The target is a DUF342 domain-containing protein from Candidatus Woesearchaeota archaeon, and the sequence used here may be a single domain of it. Its binding site is mostly helical, with two stretches of hydrophobic side chains bordered by charged ones.

Target sequence: MTNPGESPGGNAGGGFGSSIGGLFSQKKSPQQQVDLELGGVVRDVTRRLKVLEERLTTDRKNIQLNQQNVLAASKKVNVEIKNTYLEINELKKELSLIKEQIAMLMTALKETASKEDVKTMEKYVDLWEPLNFVTKREVESLIRRIINEK

The starting design is an 83-residue minibinder with four helices: SPSGMSIFFFLLLLLGLLAQMIREGASPKDITKQINIMMRIVLHVKKMKKEGKKDAEIYKDPEFKELLREFLESNEDFDRRRS

This is the structural model for those sequences.
């Protein structure tokens, strides 16, 4: 517990010889020096708080922007995944149709075969694939020759 | 036909071209188109054999030749787009 009458240090105003020099030099009292230093600290702390408030406001805005960008990107990715899934399903349907068409084609082709044709096929398939025995270019040339023959 | 090739073996050569088109990465659309042409060829040959026509007569048939032209042109169109 401190005595209240001891706190008014403002009575420390200037010595006599020093007071005259202090007045001309306009030196500040010890109490004025503390008040100026305290006012400087308060202004500095206030300035730092305003800077922190501005940074916090900027950071919040940036976080909100980033959240919006992440949501937009996520939405875009989900749309692309859905579109890719739809394309995959369409390709699966087309593949299934092609498999069925090839099966029907093979059945129809076998129905054109004679007993002699089957023997000929077994020879060529056992040793070579038909295209490996005759090049693509040779088959194309053969087709052109058949088309143009009377 | 050239060299007396059986029509069945010739159809196998066409199937070989179709298989090669598939191995070269043709789209489902191109494959479906080519299969449809091939099926029309095979069914036409089947019809003519049912009518008793010999292989030599089948090779000379105008409709058969037109179907072959369609098959060849479709194959060549794929080759151009692939390159």

Every structure and every effect on binding described here is computed, not measured. Residues numbered up to 83 in what follows are the binder's, and all higher numbers are the target's. Binder helix 2 lies along the target from Ile98 to Thr112, helix 4 follows it from Lys136 to Glu149, and helix 1 reaches both stretches. Each mutant is made from, and compared with, the best design so far, called the current lead.

Our model estimates that P2S leaves binding about the same. In the binder's opening loop, Pro2 rests against the target's Leu142, Arg145 and Ile146. Serine keeps only Ile146 of these but adds a hydrogen bond to Glu149, which may offset the lost packing. The starting design remains the current lead.

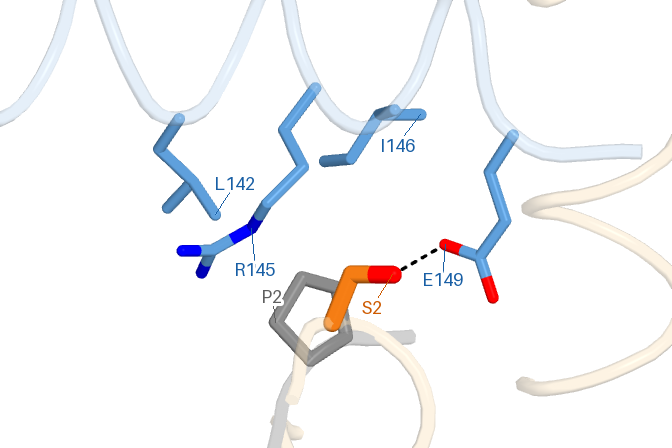
P2S is shown with the old side chain in gray, the new one in orange, and target Leu142, Arg145, Ile146 and Glu149 in blue. The close-ups each come from a single predicted structure, whose polar contacts are dashed; the text follows the consensus of the predictions, so the two can differ.

For the mutant L13M/A19R, predicted affinity goes up. Both swaps lie in helix 1. Leu13 touches the target's Pro130, Val134 and Val139, whereas the more flexible methionine keeps only Val139, and neither Ala19 nor Arg19 has a steady partner. Nearby, binder Phe9 gains contact with Asp117, Thr120 and Met121, while Gln20 leaves Leu131. The helix may be settling differently, but neither swap can be credited alone. Both are carried forward.

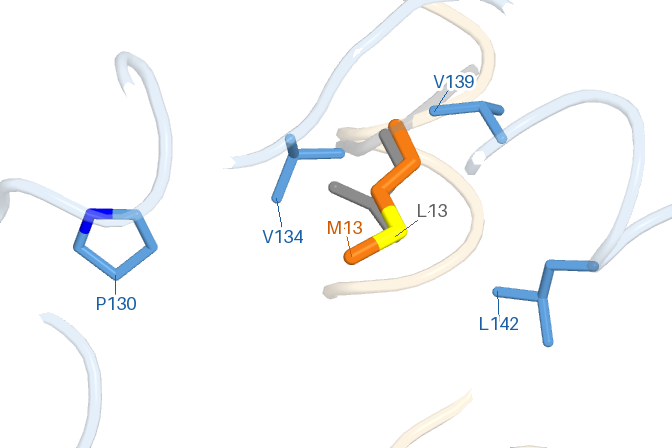
L13M is shown with target Pro130, Val134, Val139 and Leu142.

K65Q is predicted to leave the binder about as potent as the current lead. Lys65, in helix 4, lies against target Ile147 and hydrogen bonds to the backbone of Glu149. Glutamine does both and also engages Ile146, suggesting that a hydrogen bond donor can serve here without a charge. The swap is not kept.

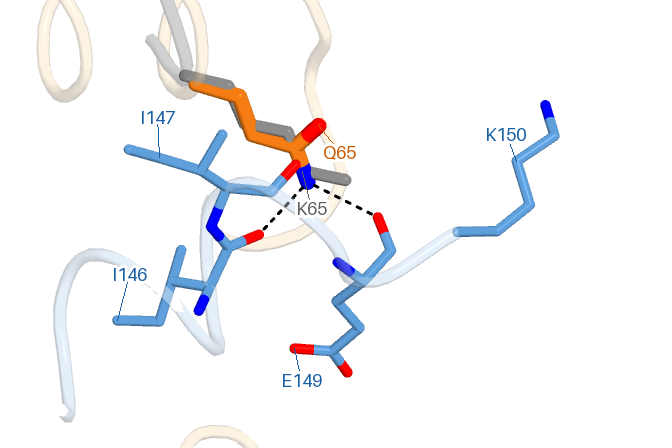
K65Q is shown with target Ile146, Ile147, Glu149 and Lys150.

In terms of modelled binding, F8Y puts the binder on par with the current lead. Phe8, in helix 1, sits among the target's Leu109, Ala113 and Asp117. Tyrosine preserves these contacts and adds Met121, while binder Met39 reaches Ala108. The shared aromatic ring probably does the work, and Phe8 stays.

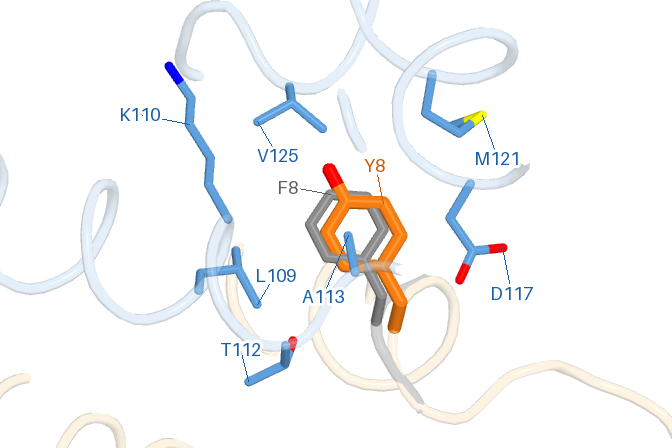
F8Y appears among target Leu109, Ala113, Asp117 and Met121.

For P2A/L68R, the computed binding outlook is likely neutral. Ala2 retains target Ile146, gives up Arg145 and bonds to Glu149 through its own backbone. In helix 4, Leu68 touches both Ile146 and Ile147, but arginine holds only the latter. Other contacts shift in both directions, perhaps cancelling out, and neither swap is adopted.

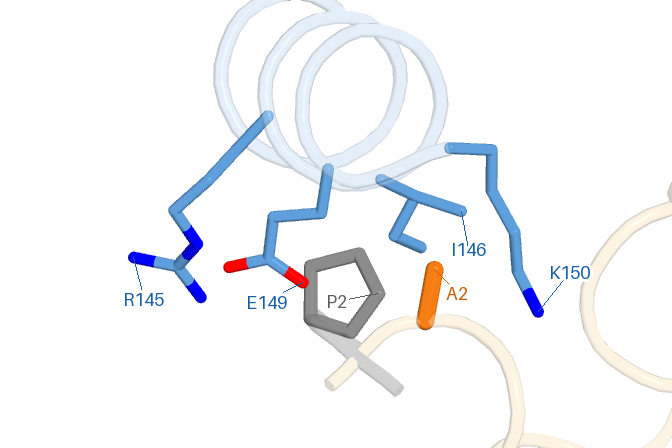
P2A is shown with target Arg145, Ile146, Glu149 and Lys150.

Our model estimates that F9A makes little difference to binding. Removing this ring from helix 1 erases its contacts with the target's Asp117, Thr120 and Met121, and binder Ser6 loses its hydrogen bond to Asp117. A side chain can apparently touch the target extensively yet contribute little on balance. The current lead keeps Phe9.

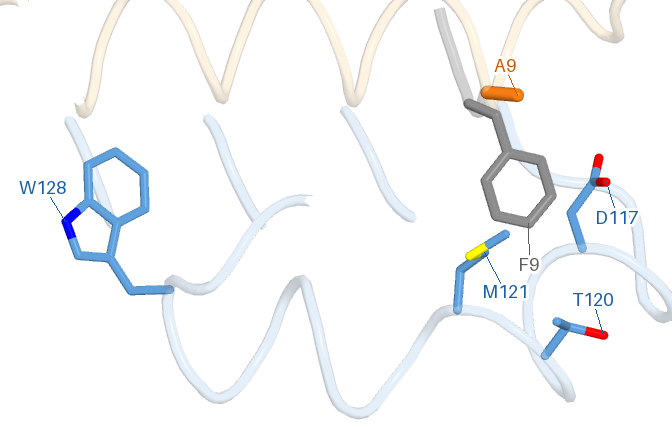
F9A is shown with target Asp117, Thr120, Met121 and Trp128.

For the mutant I31L, predicted affinity is flat. Isoleucine and leucine both meet target Ile98 from helix 2, and binder Pro28 now touches it too. The position of the side chain's branch seems unimportant, and Ile31 stays.

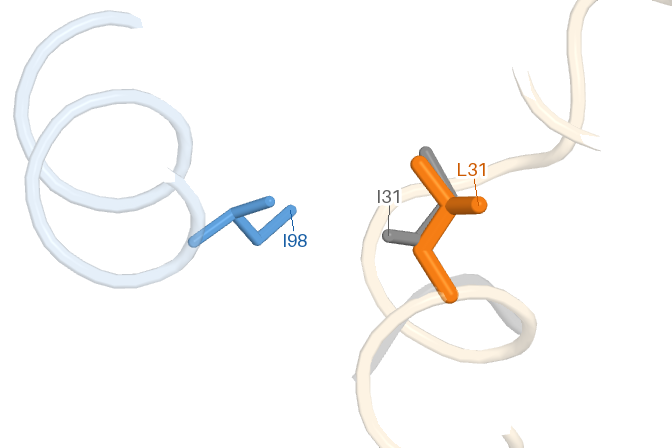
I31L appears beside target Ile98.

P2S, now made alongside Met13 and Arg19, is expected to leave the binder as potent as the current lead. Proline here touches the target's Arg145, Ile146 and Glu149, while serine reaches only Ile146. With no hydrogen bond to compensate this time, proline's extra packing appears to be worth little. The swap is again set aside.

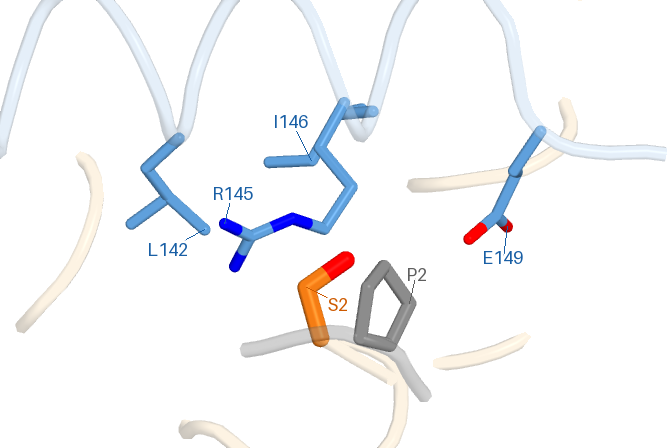
P2S is shown with target Leu142, Arg145, Ile146 and Glu149.

In terms of predicted binding, N75Q is level with the current lead. Asn75, in helix 4, hydrogen bonds to target Glu140, whereas the longer glutamine only grazes Glu140 and Lys136. Such a bond may earn little because water competes for both partners. Asn75 is retained.

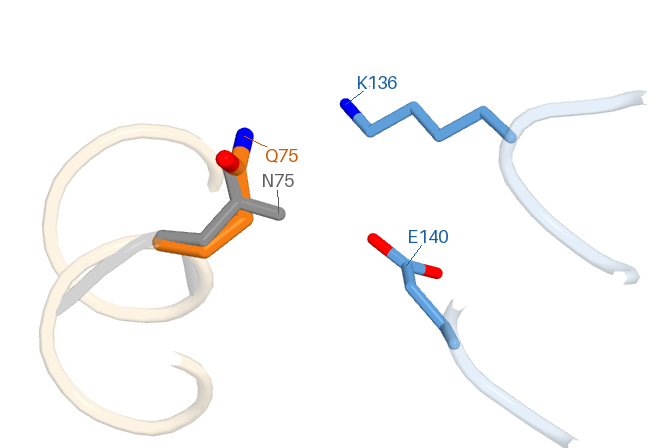
N75Q appears beside target Lys136 and Glu140.

The modelled binding outlook for M13V is likely neutral. Methionine and the smaller valine both contact target Val139 from helix 1, so a long side chain seems unnecessary. This hints that Arg19 mattered in the earlier double swap, without isolating its effect. Met13 stays.

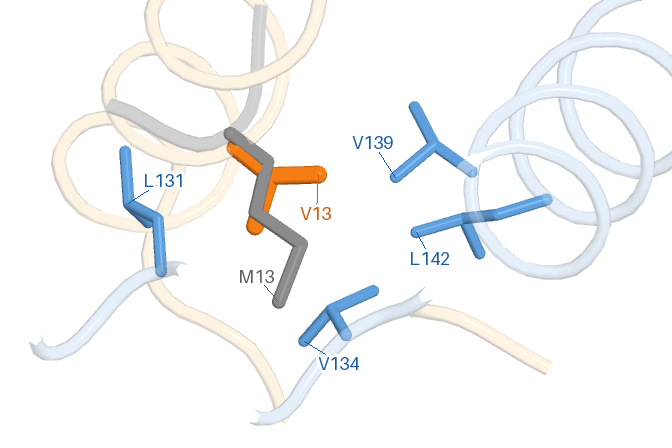
M13V is shown with target Leu131, Val134, Val139 and Leu142.

Our model estimates that I31M leaves binding essentially unchanged. Methionine leans on target Ile98, as isoleucine and leucine do, so this helix 2 position appears to accept hydrophobic side chains of several shapes. The swap is not kept.

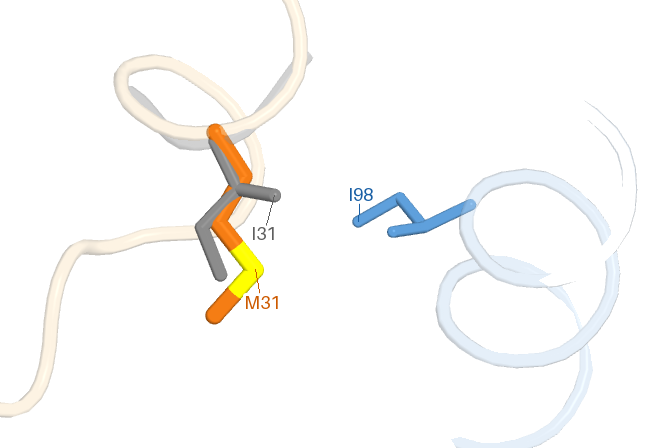
I31M appears beside target Ile98.

For the mutant Q20E, predicted affinity rises. Neither glutamine nor glutamate holds a steady target contact from this helix 1 position, and binder Pro2 loses Ile146, so the contacts do not explain the gain. Longer-range attraction to a positive residue such as target Lys136 is one possibility. Glu20 joins the current lead.

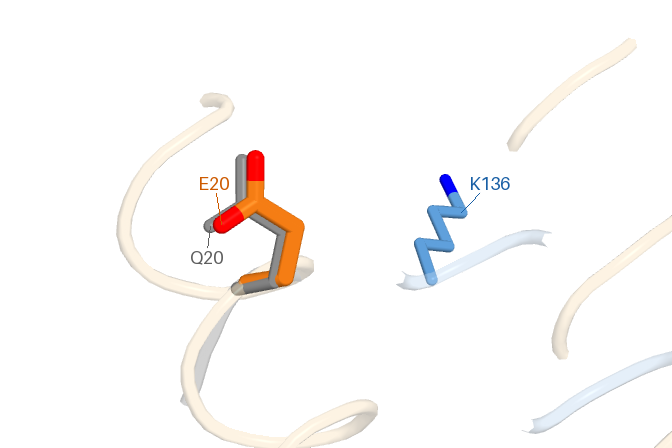
Q20E is shown with target Lys136.

K49V/Y59K is predicted to render the binder less potent than the current lead. Lys49, in helix 2, lies against target Thr112 and hydrogen bonds to its backbone. Valine, short and lacking a side-chain donor, does neither, and binder Val45 also loses Thr112. In helix 3, Tyr59 covers Ile146, which lysine hardly reaches. Binder Arg19 gains a bond to the backbone of Trp128, apparently too little to compensate. Either swap or both could be responsible, and both are dropped.

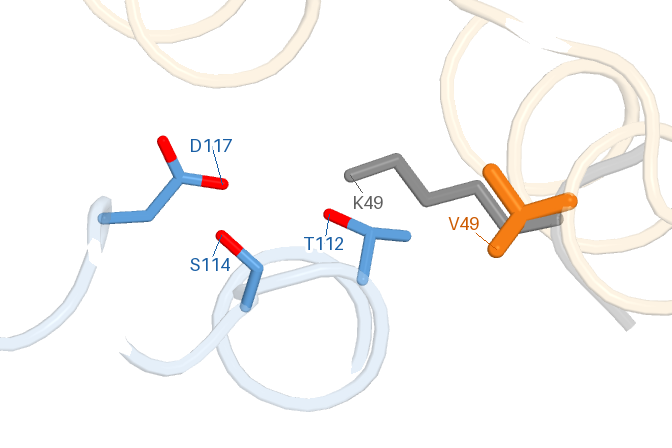
K49V is shown with target Thr112, Ser114 and Asp117.

In terms of computed binding, K46Y makes the binder inferior to the current lead. Lys46, in helix 2, rests against target Glu111 and forms a salt bridge with it. Tyrosine still touches the glutamate but has no positive charge to offer, which points to the lost ion pair as the cause. Lys46 stays.

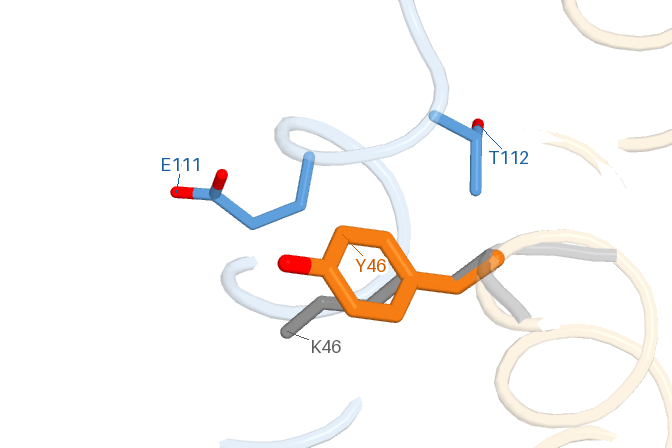
K46Y appears beside target Glu111 and Thr112.

For F8N, the predicted binding outlook is likely negative. In the current lead, Phe8 nestles among the target's Leu109, Ala113, Asp117 and Met121. Asparagine keeps Ala113 and Met121 and hydrogen bonds to Thr112 and Asp117, but loses Leu109, while binder Phe9 abandons its partners for Leu131. Since tyrosine is tolerated here, the likely lesson is that new polar bonds cannot replace a large ring against this surface. The swap is discarded.

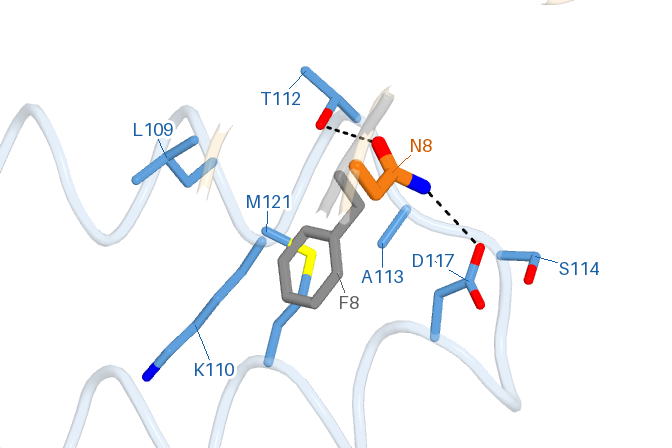
F8N appears among target Leu109, Thr112, Ala113, Asp117 and Met121.

Our model estimates that T32P diminishes binding. Threonine and proline both merely brush the target's Ile98 and Gln101, so direct contacts offer no explanation. Proline lacks the backbone hydrogen that helical bonding requires, and it may distort or destabilize helix 2. Thr32 is retained.

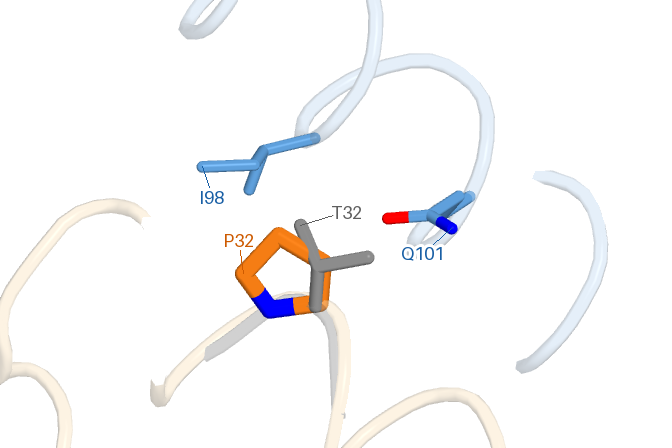
T32P is shown with target Ile98 and Gln101.

For the mutant L15R, predicted affinity goes up. Leu15, in helix 1, touches the target's Met106 and Trp128, whereas arginine lies against Met106 and Leu109. It forms no salt bridge and probably packs through the hydrocarbon part of its long side chain. Binder Phe8 now reaches Trp128, Phe9 trades Asp117 for Leu127, Pro2 regains Ile146, and Met13 loses a contact with Val134. The benefit may come from this wider repacking, and Arg15 is carried forward.

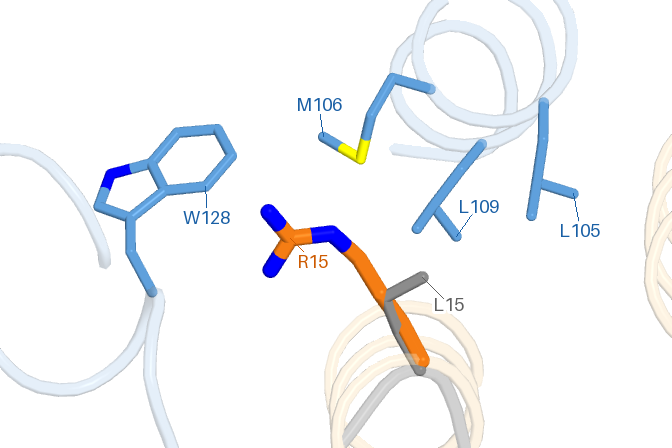
L15R appears among target Leu105, Met106, Leu109 and Trp128.

The best design overall carries L13M/L15R/A19R/Q20E, has a confidently modelled interface, and is predicted to bind far better than the starting design: SPSGMSIFFFLLMLRGLLREMIREGASPKDITKQINIMMRIVLHVKKMKKEGKKDAEIYKDPEFKELLREFLESNEDFDRRRS

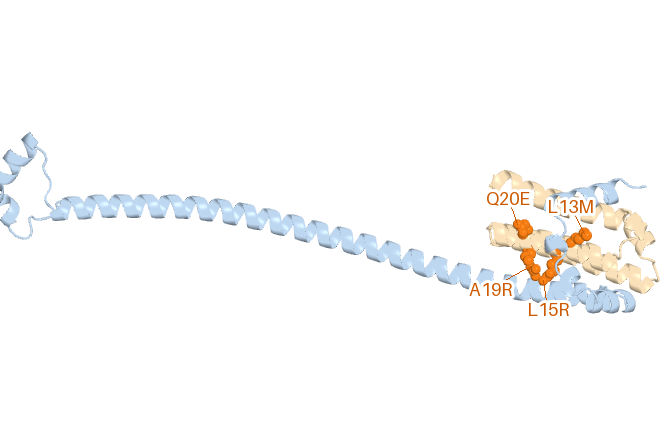
The final complex is shown with the target in pale blue, the binder in pale orange, and the side chains that differ from the start as orange spheres.

Against this target, the predictions favor a broad hydrophobic face edged with complementary charges. On helix 1, they favor an aromatic ring at position 8, next to the target's Leu109 and Met121. Binder Phe10, Leu14, Leu68 and Leu72 cover the target from Leu142 to Ile147, while Ile35, Met38, Met39 and Val42 cover Ile102 to Leu109, although none of these is tested alone. The favored swaps all fall in helix 1: arginine at 15, glutamate at 20, and methionine at 13 paired with arginine at 19, which forms a salt bridge with target Glu129 in the final model. Valine serves about as well at 13.

Around this face, the predictions favor a positive side chain at 46 to pair with target Glu111, and keeping Lys49 at the backbone of Thr112 together with Tyr59 on Ile146. Salt bridges from binder Glu24 and Asp79 to Lys136, and from Glu76 to Arg144, persist but are untested. Binder positions 2, 9, 31, 65 and 75 tolerate the swaps tried without gain. The changes to avoid, on these predictions, are a small polar residue at 8, loss of the charge at 46, the joint replacement of Lys49 and Tyr59, and proline at 32 within helix 2.